Interviewer: The starting design is a 71-residue minibinder against a DNA-binding response regulator from Cyanophyceae.

Target sequence: MKSNKTQQEFYCRDLRSNQYPFHLSHREQEVLKLLVEGHSNSEMATLLHLSVSTIKTYIRSLMNKFAVEHRIQIAVFAVRHQMVE

Starting binder: EEFTLEEFEELLESPEFGDRFPDERRPALEAFKEFYRENPRLGRALLRNLKNADDDGEEAIFALFEALAPQ

In silico complex, binder last:
Amino acid sequence: MKSNKTQQEFYCRDLRSNQYPFHLSHREQEVLKLLVEGHSNSEMATLLHLSVSTIKTYIRSLMNKFAVEHRIQIAVFAVRHQMVE
Amino acid sequence: EEFTLEEFEELLESPEFGDRFPDERRPALEAFKEFYRENPRLGRALLRNLKNADDDGEEAIFALFEALAPQ
Repeated sequence: MKSNKTQQEFYCRDLRSNQYPFHLSHREQEVLKLLVEGHSNSEMATLLHLSVSTIKTYIRSLMNKFAVEHRIQIAVFAVRHQMVE
Repeated sequence: EEFTLEEFEELLESPEFGDRFPDERRPALEAFKEFYRENPRLGRALLRNLKNADDDGEEAIFALFEALAPQ
């Protein structure tokens, strides 16, 4: 029974507080990558074959999961946590 | 049309913007410039995100600085 051991021993960073396990859907990951690259909502909609309204919904979901209030902070968060190249 | 680092610096030094946050802007701007030097592709992408903030460019700039400045 090693459940707590996984959380402590496999923690990749030396930050033992405030770590959130993030579970992003495949679409959220695609939107995240394009957002970090600086694409507009219209460009993302075209590239992913989605409506702009749907892109905005994914961006709002990312803001909620990352606990940030602006799309630029999604990009900074993702880079700092090495969630994108 | 890309929003360059030089254009971003000129915007922050403009009378309209610079009068609002002159002292708070400097440490965050230097942190962003250092990040940009280490990660030019990602730095340009962050500037594109500022330009593509569809509602309020000033709010986007403040959000960037808040995220880059250690608090």

How does it sit?

Designer: Every structure and binding change here is predicted by a model rather than measured. The binder mainly uses helices 3 and 4. Its L46, N49, L50 and L64 gather around target I72, while its F35 and L42 cover target V79. Binder R48 hydrogen-bonds to the backbone of target E37, and the backbones of binder A63 and A67 bond to target Q73 and R80, respectively.

Interviewer: Call the best design so far the template. Which binds more tightly, the starting template or a candidate with A45G, N49I, A60T and E66Y?

Designer: The candidate, by prediction, so it becomes the template. Binder position 49 gives up hydrogen bonds to target L35 and R71, and its isoleucine lies against target L35 and I72. Binder T60 gains a hydrogen bond to target H70 and packs against it and target I72. The binder's G45 and Y66 only graze the surface. Better packing and the new bond may explain the gain, but no single replacement can take the credit.

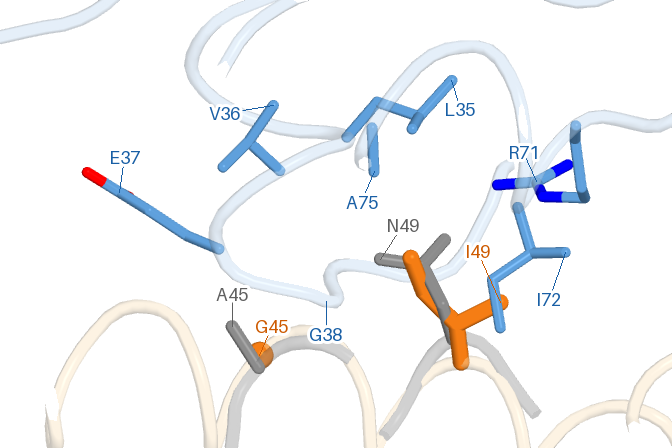
N49I and A45G near target L35, E37, R71 and I72, with old side chains gray, new ones orange and target residues blue. The close-ups each come from a single predicted structure, whose polar contacts are dashed; the text goes by what most predictions agree on, which may be fewer bonds.

Interviewer: Does the T4S candidate bind more tightly than the template?

Designer: No, it is predicted to bind about as tightly, and the template stays. Neither side chain at this loop position keeps contact with the target. Binder I49 loses touch with target L35, apparently at little cost.

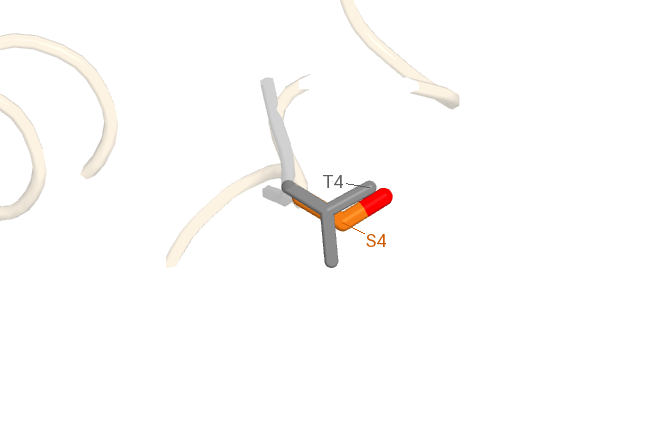
T4S, with no target residue close enough to draw.

Interviewer: Do L46V and A69T make the association less stable?

Designer: Yes, the modelled association weakens, so neither is kept. Binder L46 brushes target V36, I72, A75 and V76, whereas valine settles on I72 alone. The shorter side chain may cover this hydrophobic patch less well, though binder T69, in a loop without steady target contact, could also contribute.

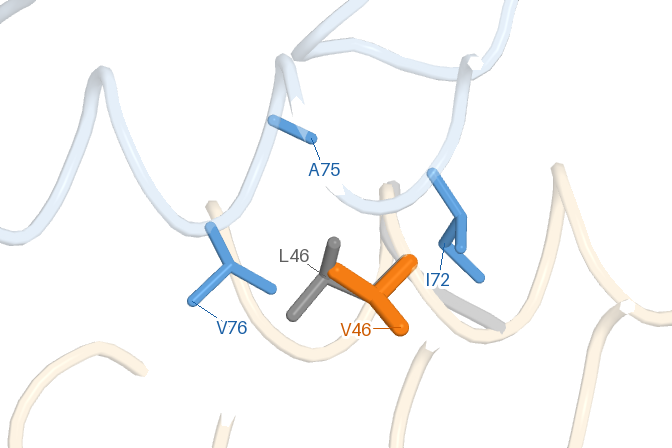
L46V beside target I72, A75 and V76.

Interviewer: After F3M, F21Y, Y66K and A67E, how well does it bind?

Designer: Far less well, the prediction says. Binder A67 rests on target V76; glutamate instead forms a salt bridge with target R80. The pose shifts, separating binder L42 from target V79 and binder L50 from target I72. The other new residues make no steady contact. A charge may suit that hydrophobic spot poorly, but four replacements share the result.

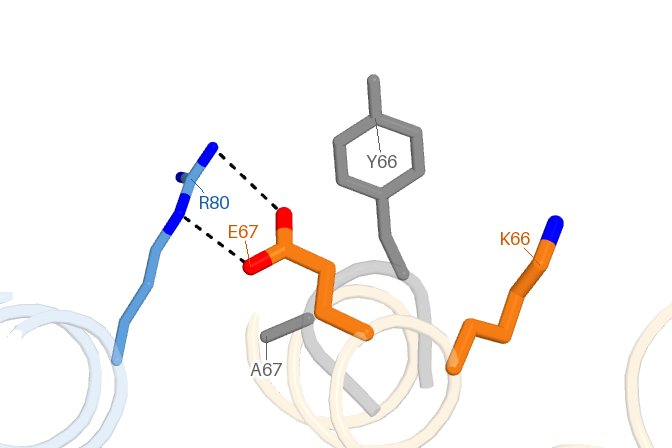
A67E and Y66K with target R80, the old binder laid onto the new pose.

Interviewer: Compare E1S plus L46N with the template. Which binds more tightly?

Designer: The template, by a wide predicted margin. The candidate cannot be placed reliably on the target. Binder position 1 has no steady contact to lose, so suspicion falls on putting polar asparagine beside the target's hydrophobic I72, A75 and V76.

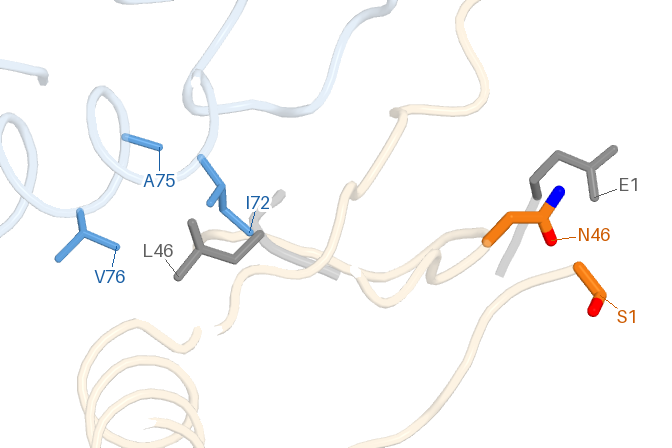
L46N and E1S laid onto the earlier pose, with target I72, A75 and V76.

Interviewer: Does a candidate with I49Y and L68E bind more tightly?

Designer: No, less tightly in the model, and in a different pose. Binder Y49 lies against target H70 and I72, where isoleucine meets L35 and I72. On helix 4, binder E68 loses the backbone hydrogen bond to target R80. Either the ring's bulk or the new charge could be responsible.

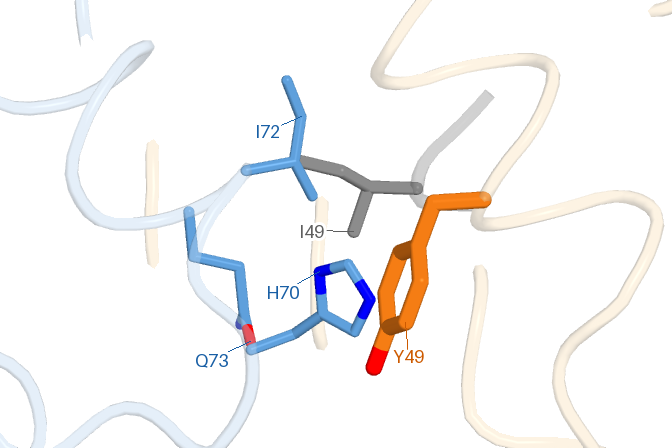
I49Y near target H70, I72 and Q73, the old binder laid onto the new pose.

Interviewer: Do R41H and L68P destabilize the association?

Designer: Yes, predicted stability falls sharply, and no dependable pose emerges. In the template, binder R41 forms a salt bridge with target E37, and binder L68 bonds through its backbone to target R80. Histidine is shorter and mostly uncharged, and proline may distort the end of helix 4, so both are plausible causes.

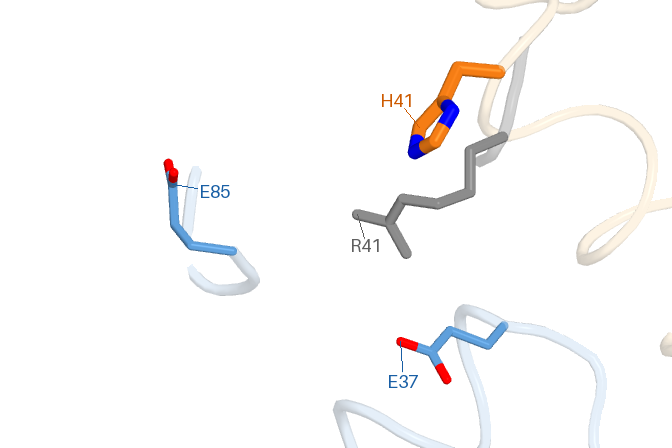
R41H laid onto the earlier pose, near target E37 and E85.

Interviewer: How does binding fare after A63L and A67V?

Designer: It is expected to weaken, so both alanines stay. Binder L63 adds contact with target I72, and binder V67 packs against target V76 and R80 but lacks alanine's backbone bond. Binder L64 also comes off target I72. Larger side chains may keep helix 4 from seating closely.

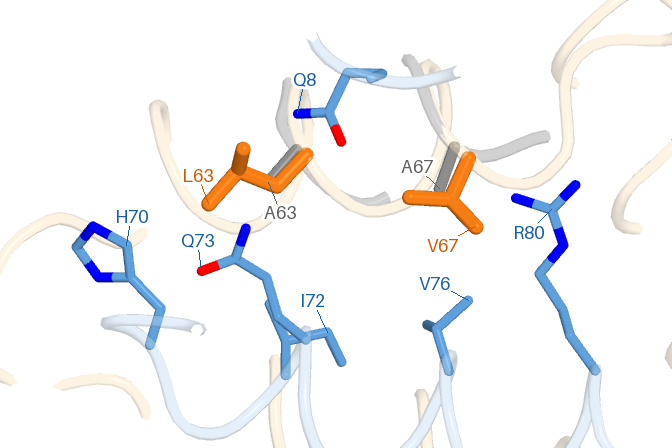
A63L and A67V near target H70, I72, Q73, V76 and R80, the old binder laid onto the new pose.

Interviewer: Which binds more tightly, the template or a candidate with E1S and A69V?

Designer: The candidate is predicted to, and it becomes the template. Both positions are in loops without steady target contact, before or after. Binder R41 even loses its salt bridge to target E37, and binder I49 its contact with target L35. The contacts don't explain this gain.

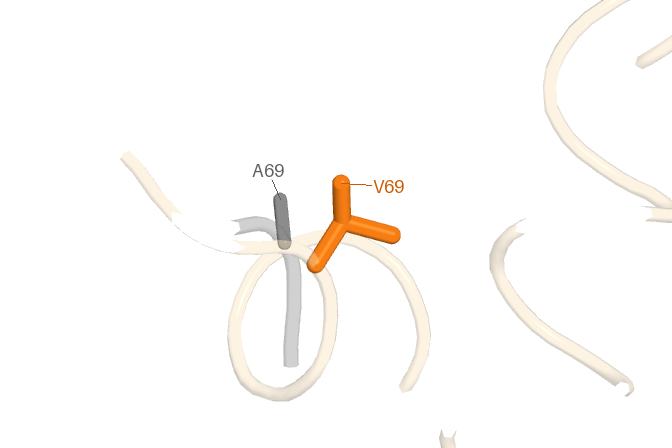
A69V, with no target residue close enough to draw.

Interviewer: Does R48E tighten binding?

Designer: No, it loosens predicted binding, so arginine stays. Both side chains reach from helix 3 to target G38, but only arginine hydrogen-bonds to the backbone of target E37. Glutamate cannot donate that bond, and its charge may be unwelcome near the target's acidic residues.

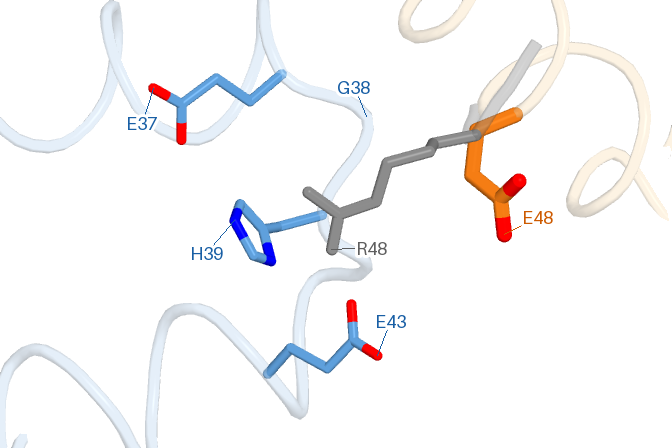
R48E beside target E37, G38, H39 and E43.

Interviewer: Does A67G make the association less stable?

Designer: Yes, far less stable in the model. Alanine packs against target V76 and bonds through its backbone to target R80, while glycine only skims both. Removing one methyl group probably costs both a snug contact and some helix stability.

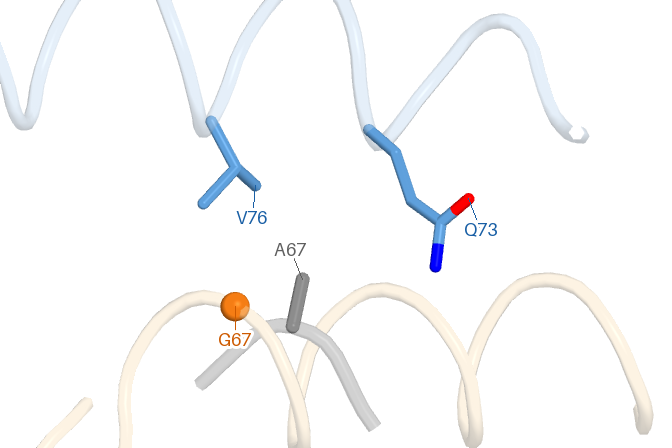
A67G beside target Q73 and V76.

Interviewer: After L50M and D56A, how well does it bind?

Designer: Probably less well, going by the prediction. Methionine on helix 3 meets target I72 as leucine does, and binder loop position 56 has no steady contact either way. The contacts leave the loss unexplained.

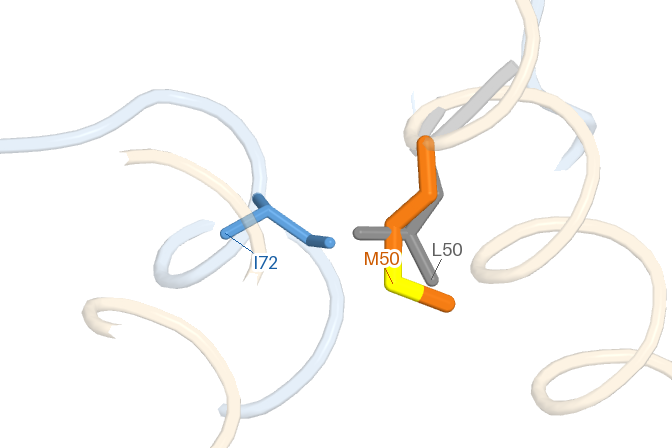
L50M beside target I72.

Interviewer: Set L64Y plus L68I against the template. Which holds more tightly?

Designer: The template is predicted to, by a long way. Its L64 and L68 lie on target I72 and V76, respectively, while the candidate finds no convincing pose. Tyrosine may be too bulky, or isoleucine's branching near the backbone may disturb helix 4.

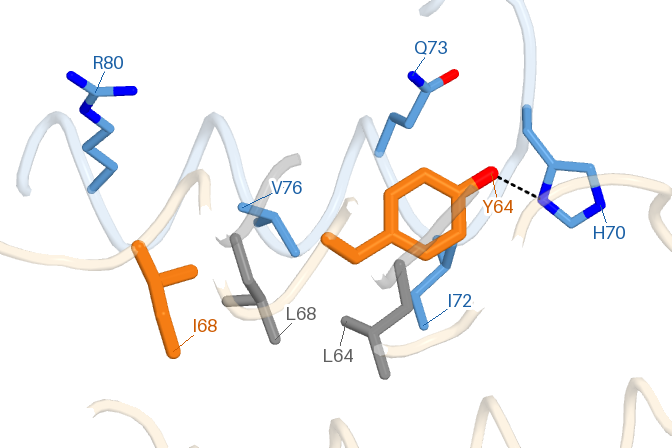
L64Y and L68I near target H70, I72, Q73, V76 and R80.

Interviewer: Does a candidate with L46W, E59N, T60H and A67F bind more tightly?

Designer: No, computed binding is weaker. Binder W46 spreads over target I72, A75, V76 and V79, and binder F67 reaches as far as target V68 and F77. But binder positions 59 and 60 lose their hold on target H70, including a hydrogen bond, and binder L68 loses its bond to target R80. The wider aromatic coverage apparently fails to repay those losses.

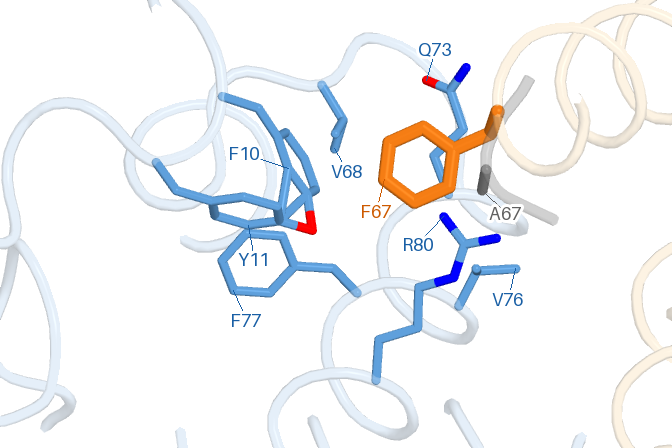
A67F near target V68, Q73, V76, F77 and R80, the old binder laid onto the new pose.

Interviewer: Is the association less stable with L46Y and E59R?

Designer: Yes, much less, by prediction, and the pose is uncertain. In the template, binder L46 sits against target I72 and V76, and binder E59 against target H70. Tyrosine may crowd a polar group into the hydrophobic patch, though the charge reversal could matter too.

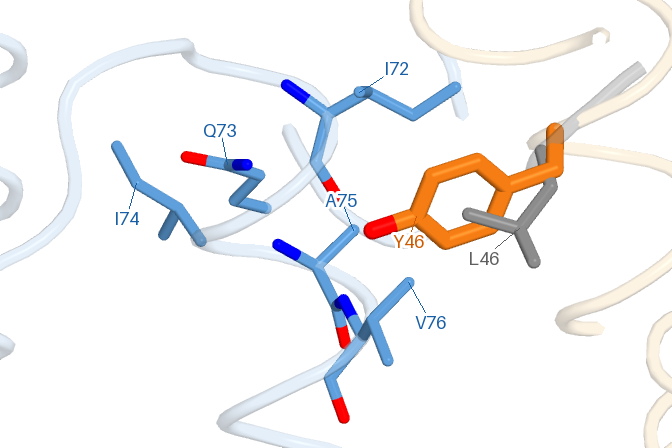
L46Y laid onto the earlier pose, near target I72, A75 and V76.

Interviewer: How well does it bind after F35L and E59D?

Designer: About as well as before, in the model, so the template is unchanged. Leucine on binder helix 2 still covers target V79, suggesting the ring is dispensable. The shorter aspartate hardly reaches target H70, while binder L42 gains contact with target V84.

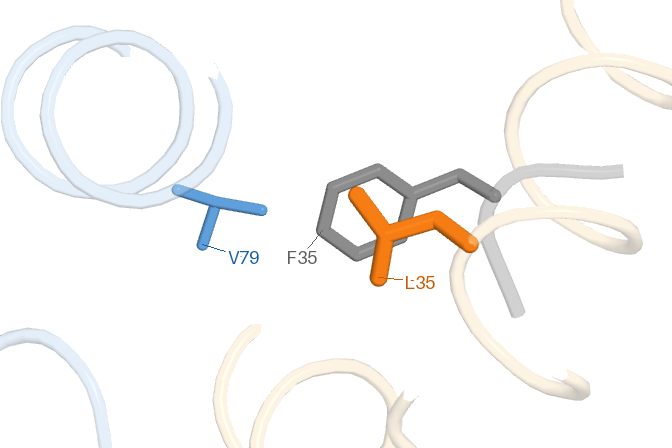
F35L beside target V79.

Interviewer: Between the template and a candidate with E59T and A67G, which binds more tightly?

Designer: The prediction strongly favors the template and gives the candidate no trustworthy pose. The replaced residues contact target H70, V76 and R80. Since A67G alone causes a large loss, it could suffice here, leaving the effect of E59T unknown.

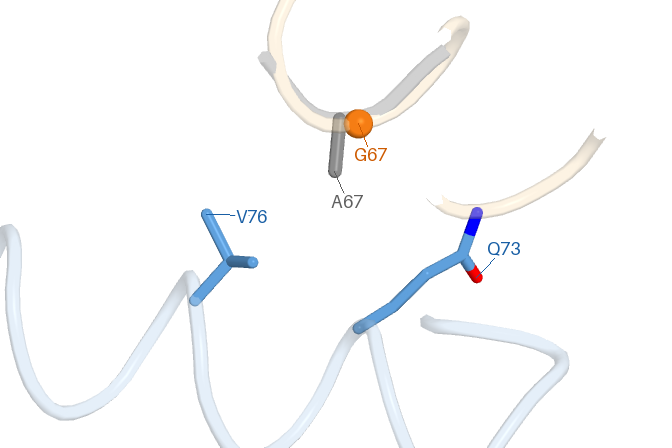
A67G laid onto the earlier pose, near target Q73 and V76.

Interviewer: Does the L42A candidate bind more tightly than the template?

Designer: Yes, it is predicted to, and it is the new template. Leucine on helix 3 touches target V36 and V79. Alanine keeps only the latter, and binder loop residue N39 now joins it there. The smaller side chain may let that loop approach more closely.

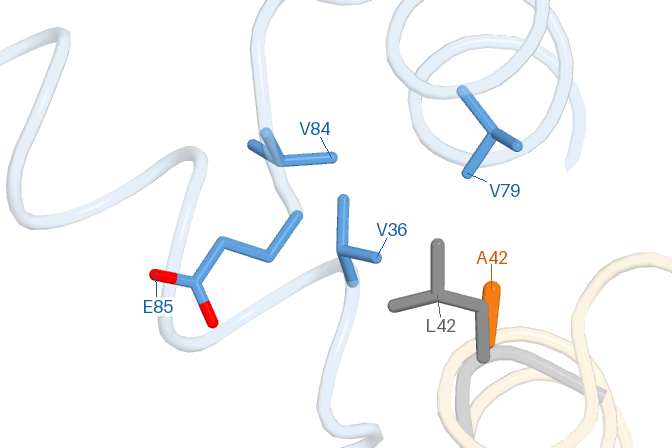
L42A near target V36, V79, V84 and E85.

Interviewer: Do A28V and L50V make the association less stable?

Designer: No, it is modelled as more stable, and both are kept. Binder position 28, in helix 2, has no steady target contact either way, and binder V50 retreats to a glancing touch on target I72. Binder D56 gains a hydrogen bond to target H70, while binder T60 leaves target I72 and binder L68 loses its bond to target R80. Repacking within the binder might be responsible, but neither replacement is isolated.

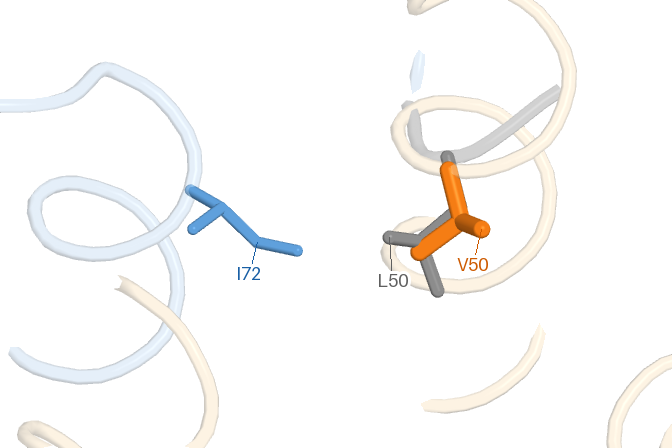
L50V beside target I72.

Interviewer: Which design is best overall?

Designer: This last template, predicted to bind far better than the start, with a confidently modelled interface. It carries E1S, A28V, L42A, A45G, N49I, L50V, A60T, E66Y and A69V.

Final binder: SEFTLEEFEELLESPEFGDRFPDERRPVLEAFKEFYRENPRAGRGLLRIVKNADDDGEETIFALFYALVPQ

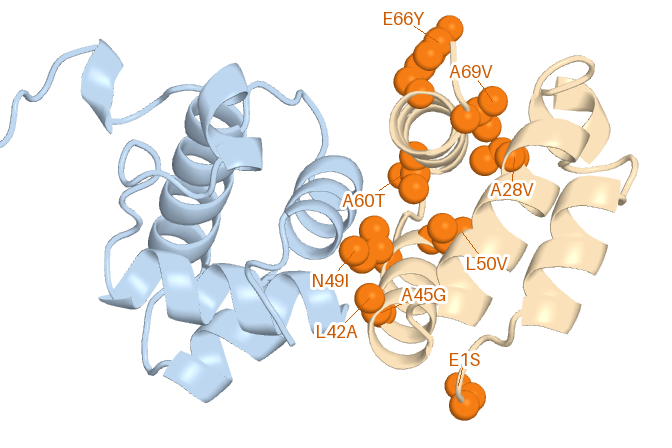
The final complex, target pale blue and binder pale orange, with side chains that differ from the start as orange spheres.

Interviewer: What does this target want from a binder?

Designer: The predictions favor moderately sized aliphatic side chains on target I72 and V76, supplied by binder L46, I49, L64 and L68. They favor alanine at binder positions 63 and 67, where helix 4 lies close, and at 42, which joins binder F35 and N39 on target V79. Around that core they favor hydrogen bonds, from binder R48 to the backbone of target E37 and, less certainly, from binder T60 and D56 to target H70.

The clearest things to avoid in the binder are glycine at 67 and glutamate at 48. Combined replacements also argue against smaller, polar or aromatic residues at 46, tyrosine at 49 or 64, extra bulk at 63 or 67, and replacing L68. Here, a close fit appears to serve predicted binding better than larger side chains do.